# Editing a minibinder against 6-carboxy-5,6,7,8-tetrahydropterin synthase

The target was 6-carboxy-5,6,7,8-tetrahydropterin synthase from Alphaproteobacteria.

Target sequence: MVETFKEFTFEAAHQLPPFSGLHGHSFRVSVHLVGAPDPVFGWPANLYEVEKRIEIVRKTLDHTYLNDIEGLSVPSIENIARWIWEQMEDHFPQLDRVAVARGADGQAEGTVYRGRLVN

Starting binder: GLSLEEIDKALEVMEELTEEVFKERKPGDANFVVIEVALRLLRRKVNEAKKNGGDVEELAKELKEIKKLALDYFKENDRFVYEEIEKVV

The predicted pose of the binder on its target:
Amino acid sequence: MVETFKEFTFEAAHQLPPFSGLHGHSFRVSVHLVGAPDPVFGWPANLYEVEKRIEIVRKTLDHTYLNDIEGLSVPSIENIARWIWEQMEDHFPQLDRVAVARGADGQAEGTVYRGRLVN
Amino acid sequence: GLSLEEIDKALEVMEELTEEVFKERKPGDANFVVIEVALRLLRRKVNEAKKNGGDVEELAKELKEIKKLALDYFKENDRFVYEEIEKVV
């Protein structure tokens, strides 16, 4: 098995009433794919197709008010990670996890979404 | 105090100035995106107030707050835009 990741960043503003008003972050995202290595390229999935899909997701999120995005009315970093997973999962059965991190006022926090667990 | 028309005009100027900077801005600037989104949200409130009335004094306060954020940002990032925003009511 091989694991490959691709990273991207986006900047957006959001709010989480009643806990926070409007503020903005630079979000760092890591998308991880796991699978049998391709006999020729060694990758777990076609990384050019992964990059194309990532760019669609990045452009949807970048420079937005996240609360306006369908499915992100409560845009915690956990819900952002799940939303990104949902935009990717039907395209890549090899999708293993989505990690989202942000730094705010000298404190960083992050989450990892692995999809729904199966028994 | 400012009338709704004056707030609308001031907001339009700030929107135009920030739109030009957006076309040329560097990636990774979270402080700029707060200004962009704040202007977008105030635009909605101003448009709603034009249709249905609203608290004009509160809108003027929000405009002043966004102006302060923009001045703090552009002081170090674009002196021309800073000086133009300073002229906004």

Every structure and binding outcome here is a computer prediction, and none was measured.

## Design 1: G28D and L41Y

In the starting binder, loop residue G28 made a backbone hydrogen bond to target E11, and L41 in helix 2 rested against target L22 and Y65. With G28D and L41Y, the original remained by far the better predicted binder. No reliable pose emerged, so contacts could not explain the loss.

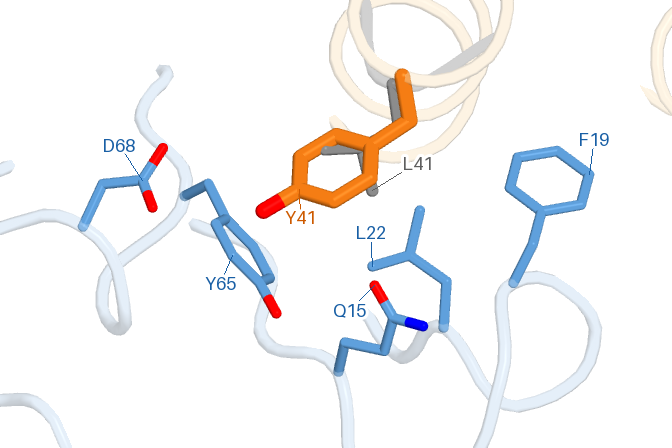
L41Y near target L22, Y65 and D68, with the old side chain gray, the new one orange and target residues blue. Dashes in these pictures mark polar contacts in a single prediction; the description keeps to bonds found in a majority of the models.

## Design 2: V33Y and R40W

In helix 2, V33 nestled against target E11, A12 and H63, while R40 grazed target H63 and T64. Introducing V33Y and R40W gave much looser predicted binding. The binder could not be placed with confidence, perhaps because the large rings did not fit.

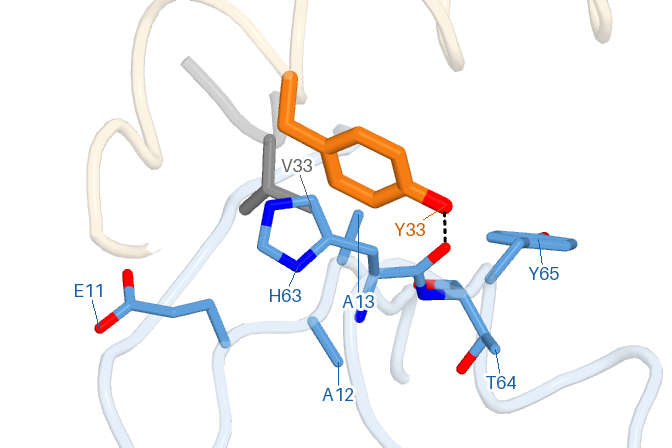
V33Y beside target E11, A12 and H63.

## Design 3: R25V and V33A

R25V replaced a helix 1 arginine that formed a salt bridge with target D62 and leaned on H63, while V33A trimmed the valine against target E11, A12 and H63. The variant's predicted affinity decreased.

V25 made no lasting contact, and A33 reached only target E11. Binder G28, V34 and L41 also lost contacts, suggesting that the shorter side chains unsettled the wider interface.

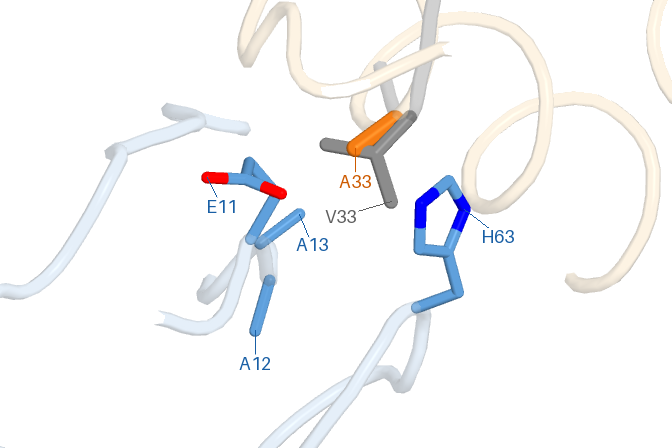
V33A with target E11, A12, A13 and H63.

## Design 4: V37S and R44S

Along helix 2, V37 sat against target A13, L22 and Y65, and R44 paired with target D68. Changing both to serine was likely a large setback. No dependable pose was found, though a small, neutral, polar residue would be a poor substitute for either a hydrophobic contact or a salt bridge.

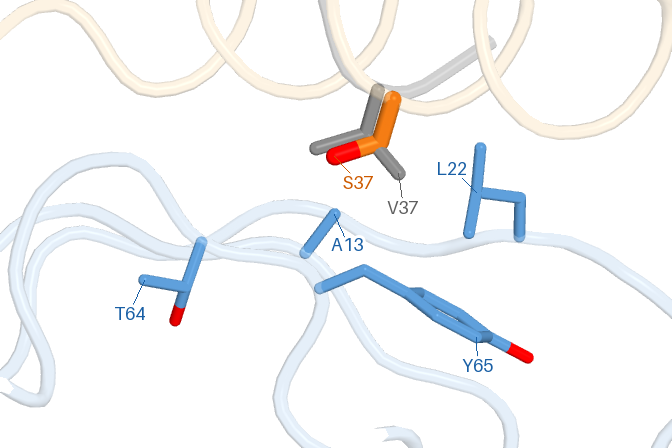
V37S among target A13, L22 and Y65.

## Design 5: E24R and K26Y

Neither binder E24 in helix 1 nor K26 in the loop touched the target consistently. With E24R and K26Y, binding was predicted to be better, and this became the best design so far.

Y26 hydrogen-bonded to target R58 and D62 and lay against H63. The backbone of binder P27 gained a hydrogen bond to target H63, while G28 lost its bond to target E11. R24 stayed unengaged, so the contacts pointed to the tyrosine, although the edits were not separated.

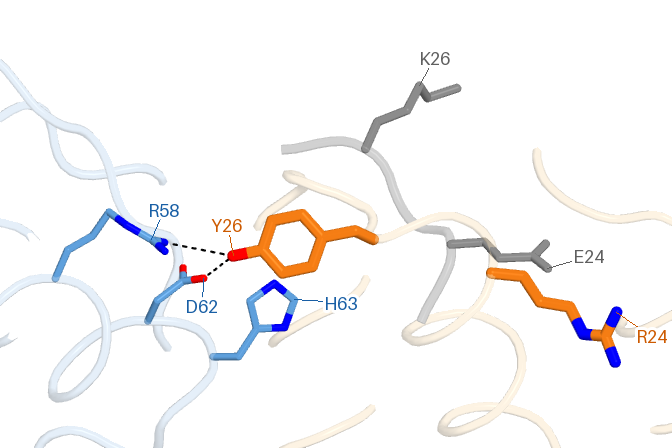
K26Y and E24R with target R58, D62 and H63, the old binder overlaid on the new pose.

## Design 6: F32N and V33N

Both F32 and V33 in helix 2 pressed on target H63, with V33 also covering target E11 and A12. Here two asparagines sharply lowered predicted binding relative to design 5. The pose was uncertain, plausibly because polar amides replaced groups suited to burial.

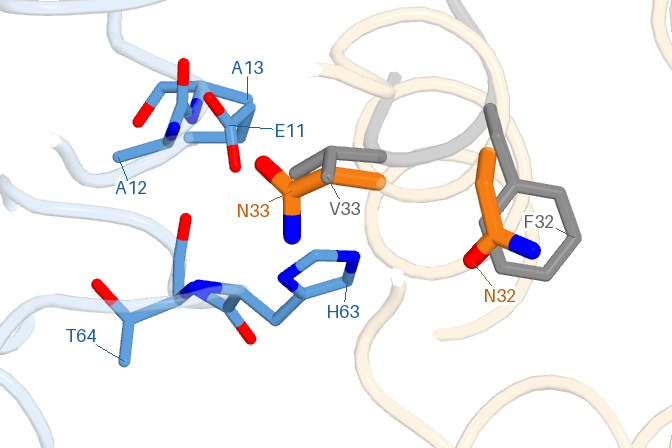
V33N and F32N near target E11, A12 and H63.

## Design 7: Y26R and G28S

In the loop, Y26 engaged target R58, D62 and H63, while G28 only brushed target E11. The Y26R and G28S variant roughly matched the best design so far in predicted binding and was not kept.

R26 formed a salt bridge with target D62 but approached the positive R58, so attraction and repulsion may have cancelled. S28 remained marginal.

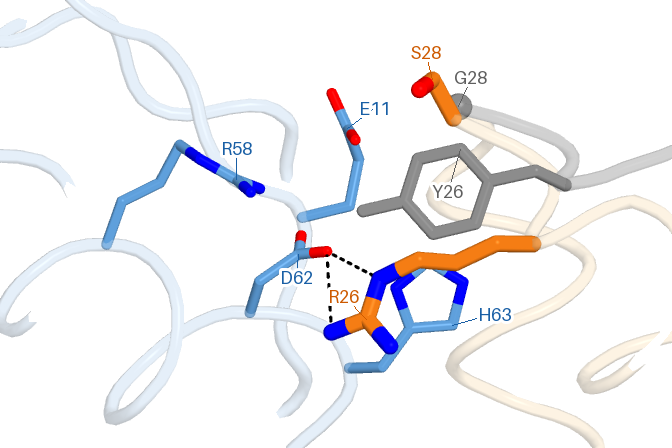
Y26R and G28S with target E11, R58, D62 and H63.

## Design 8: V37M and R40H

V37M lengthened the side chain facing target A13, L22 and Y65, and R40H replaced an arginine skimming target H63, T64 and Y65. The result was much looser modelled binding.

M37 traded target L22 for H63 and T64, and H40 hydrogen-bonded to target D68. Meanwhile, binder P27 lost its backbone bond and V34 left target H23. The new contacts may have come at the cost of shifting the helix.

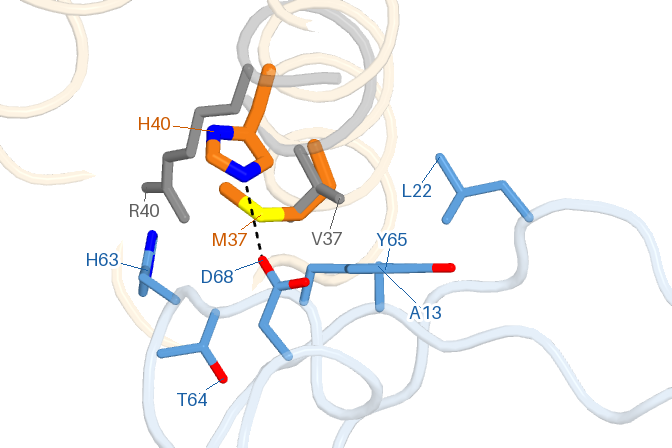
V37M and R40H near target A13, L22, Y65 and D68.

## Design 9: A38M and L41I

In helix 2, A38 hardly reached target L22, whereas L41 covered both target L22 and Y65. With A38M and L41I, predicted affinity decreased. M38 added little, and I41 retained only target Y65, suggesting that shape mattered as well as hydrophobicity.

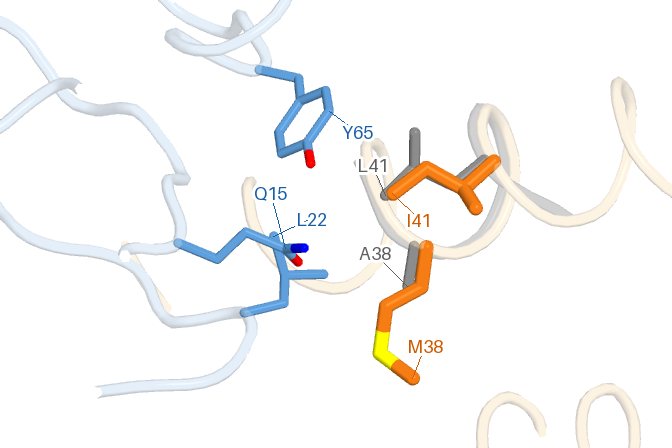
L41I and A38M beside target Q15, L22 and Y65.

## Design 10: E36V and L41R

Helix 2 residue E36 hydrogen-bonded to target H63, and L41 lay across target L22 and Y65. Combining E36V and L41R was likely a major setback.

V36 disengaged, R41 kept only target Y65, and binder P27 and V34 lost contacts, although V37 picked up target T64. A charged side chain probably suited the leucine's hydrophobic patch poorly.

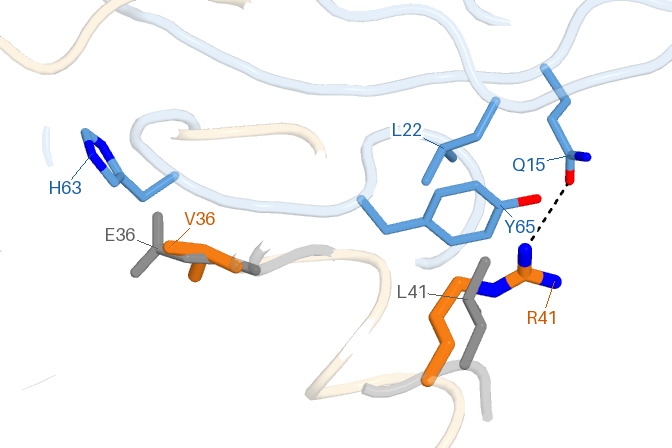
L41R and E36V with target L22, H63 and Y65.

## Design 11: G28L and D29E

Loop residues G28 and D29 both made glancing contact with target E11. With G28L and D29E, binding was expected to be poorer.

Neither replacement engaged firmly. Binder A30 gained a backbone hydrogen bond to target E11 while P27 lost its own to target H63, hinting at a less favorable loop position.

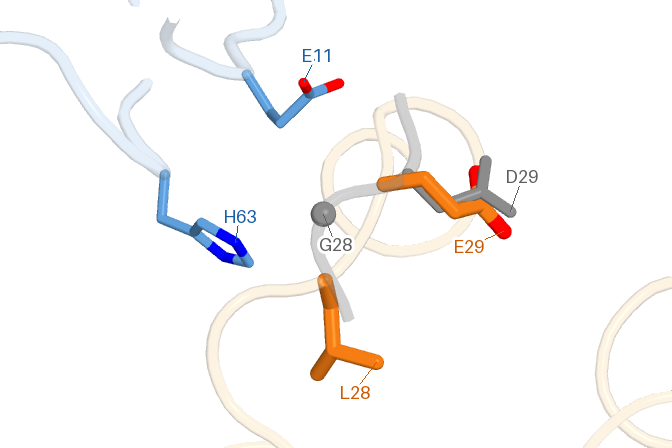
G28L and D29E near target E11 and H63.

## Design 12: F22L and G28K

Binder F22 in helix 1 leaned on target H63, and G28 scarcely met target E11. Here F22L and G28K raised predicted binding, and both were carried forward.

K28 formed a salt bridge with target E11 and a hydrogen bond to T9. These gains may have outweighed its proximity to the positive target R58, the new leucine's fainter contact with target H63 and the loss of binder E36's hydrogen bond.

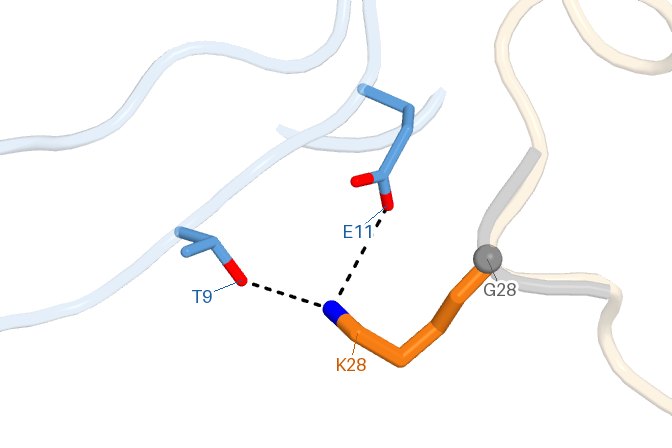
G28K with target T9 and E11.

## Design 13: Y26F and K28E

Y26F removed the hydroxyl from the residue bonded to target D62, and K28E reversed the charge paired with target E11. Design 12 remained the better predicted binder.

F26 still met target H63 but made no hydrogen bond, and binder F32 lost its packing. E28 sat near the acidic target E11 and D62, where repulsion probably contributed.

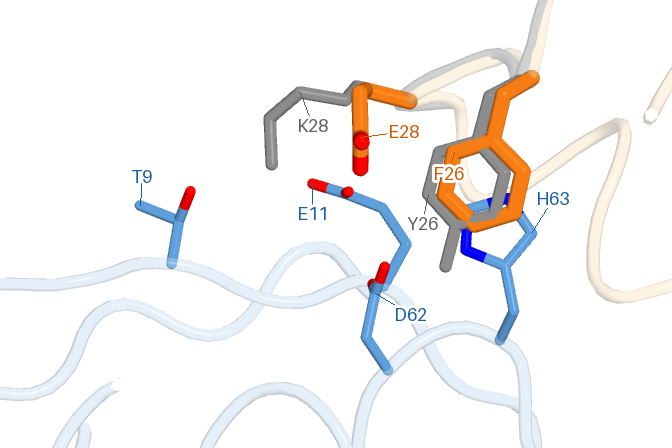
K28E and Y26F beside target T9, E11, D62 and H63.

## Design 14: D29A and L41E

Binder D29 lightly touched target E11, while L41 covered target L22 and Y65. Introducing D29A and L41E gave far looser computed binding.

A29 stayed peripheral, but E41 put negative charge beside target D68. Binder R44 and K28 lost their salt bridges, and K28 its hydrogen bond. Repulsion and lost hydrophobic packing were plausible causes.

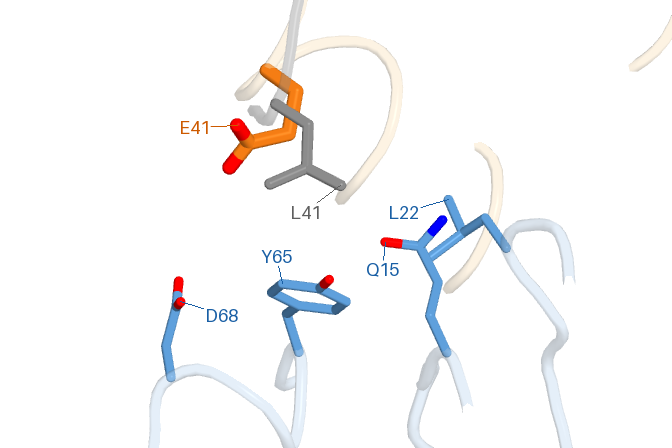
L41E near target L22, Y65 and D68.

## Design 15: Y26G and A60S

Y26G removed the side chain contacting target D62 and H63, and A60S altered a helix 3 residue with no stable target contact. The variant's predicted affinity fell.

Neither new residue engaged, and binder P27 lost its backbone bond. Binder E36 and R40 gained hydrogen bonds to target H63, apparently too little to offset the missing ring and a possibly floppier loop.

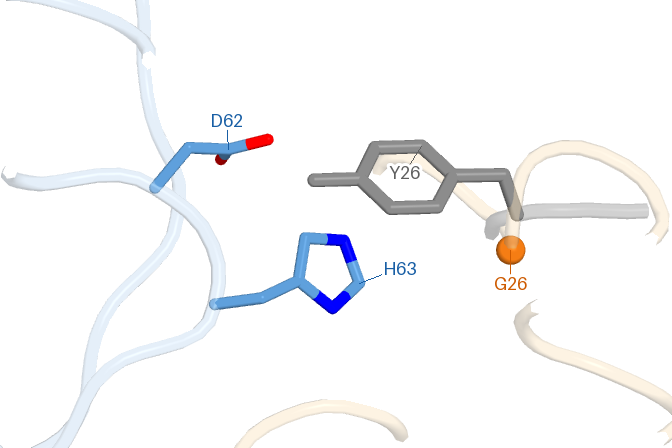
Y26G with target D62 and H63.

## Design 16: E36L and R40M

In the best design so far, E36 only grazed target H63, and R40 skimmed target H63, T64 and Y65. Together, E36L and R40M were likely an improvement, and both were kept.

M40 settled against target Y65, L36 remained marginal, and K28 lost its hydrogen bond to target T9. Nonpolar side chains may have been easier to bury here than charges lacking firm target partners.

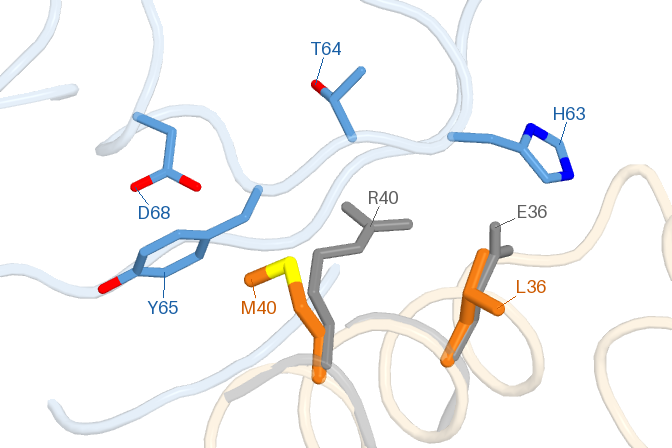
R40M and E36L near target H63, T64 and Y65.

## Design 17: Y26D and F32L

Binder Y26 and F32 both rested on target H63, and Y26 also lay against and hydrogen-bonded to target D62. With Y26D and F32L, binding was predicted to be much poorer than for design 16.

Neither replacement held a contact, and binder V34 slid from target H23 to G24. Losing both rings probably hurt, and target D62 may have repelled the aspartate.

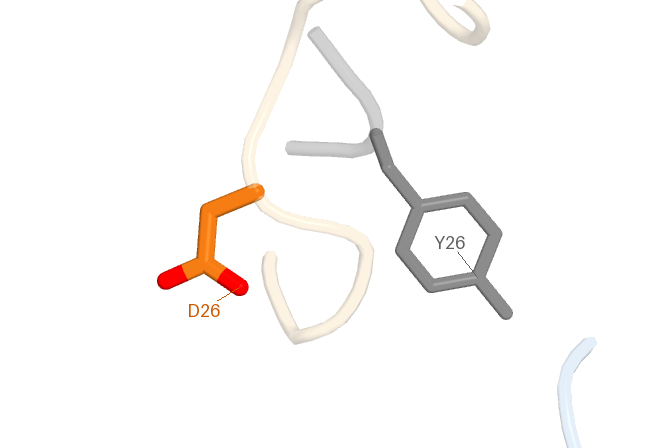
Y26D with the old binder overlaid on the new pose and no target residue close enough to draw.

## What this target wants from a binder

The best overall was design 16, carrying F22L, E24R, K26Y, G28K, E36L and R40M. It had a confidently modelled interface and was predicted to bind far better than the start.

Final binder: GLSLEEIDKALEVMEELTEEVLKRRYPKDANFVVILVALMLLRRKVNEAKKNGGDVEELAKELKEIKKLALDYFKENDRFVYEEIEKVV

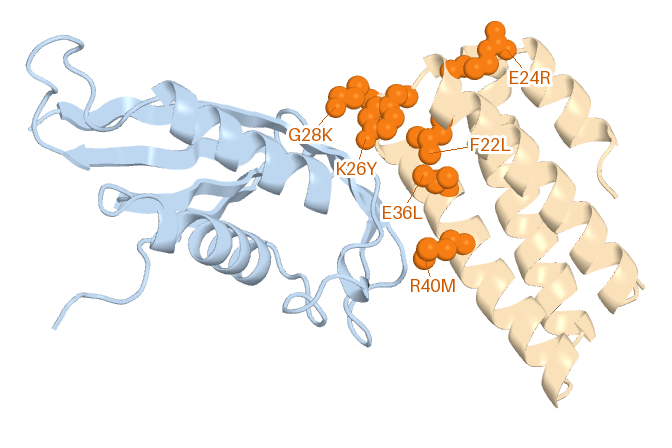
The final complex, with the target pale blue, the binder pale orange and side chains that differ from the start as orange spheres.

In the binder's loop, the predictions favored tyrosine at 26, reaching target D62 and H63, with arginine a possible alternative, and a backbone bond from P27 to target H63. They also favored lysine at 28, whose salt bridge had moved from target E11 to D62 in the final model.

Along helix 2, they favored a closely fitted nonpolar face: A30 on target G24 and H25, F32 and V33 around target H63, V34 on target H23, V37 and L41 on target L22 and Y65, and M40 on target Y65. Binder R44 completed this face by pairing with target D68.

Because edits came in pairs, preferences at single positions remain inferences. The predictions argued against acidic residues at binder positions 26, 28 and 41, removing the side chain at 26, resizing or adding polarity to V33 and V37, and replacing F32 or L41 even with another hydrophobic residue.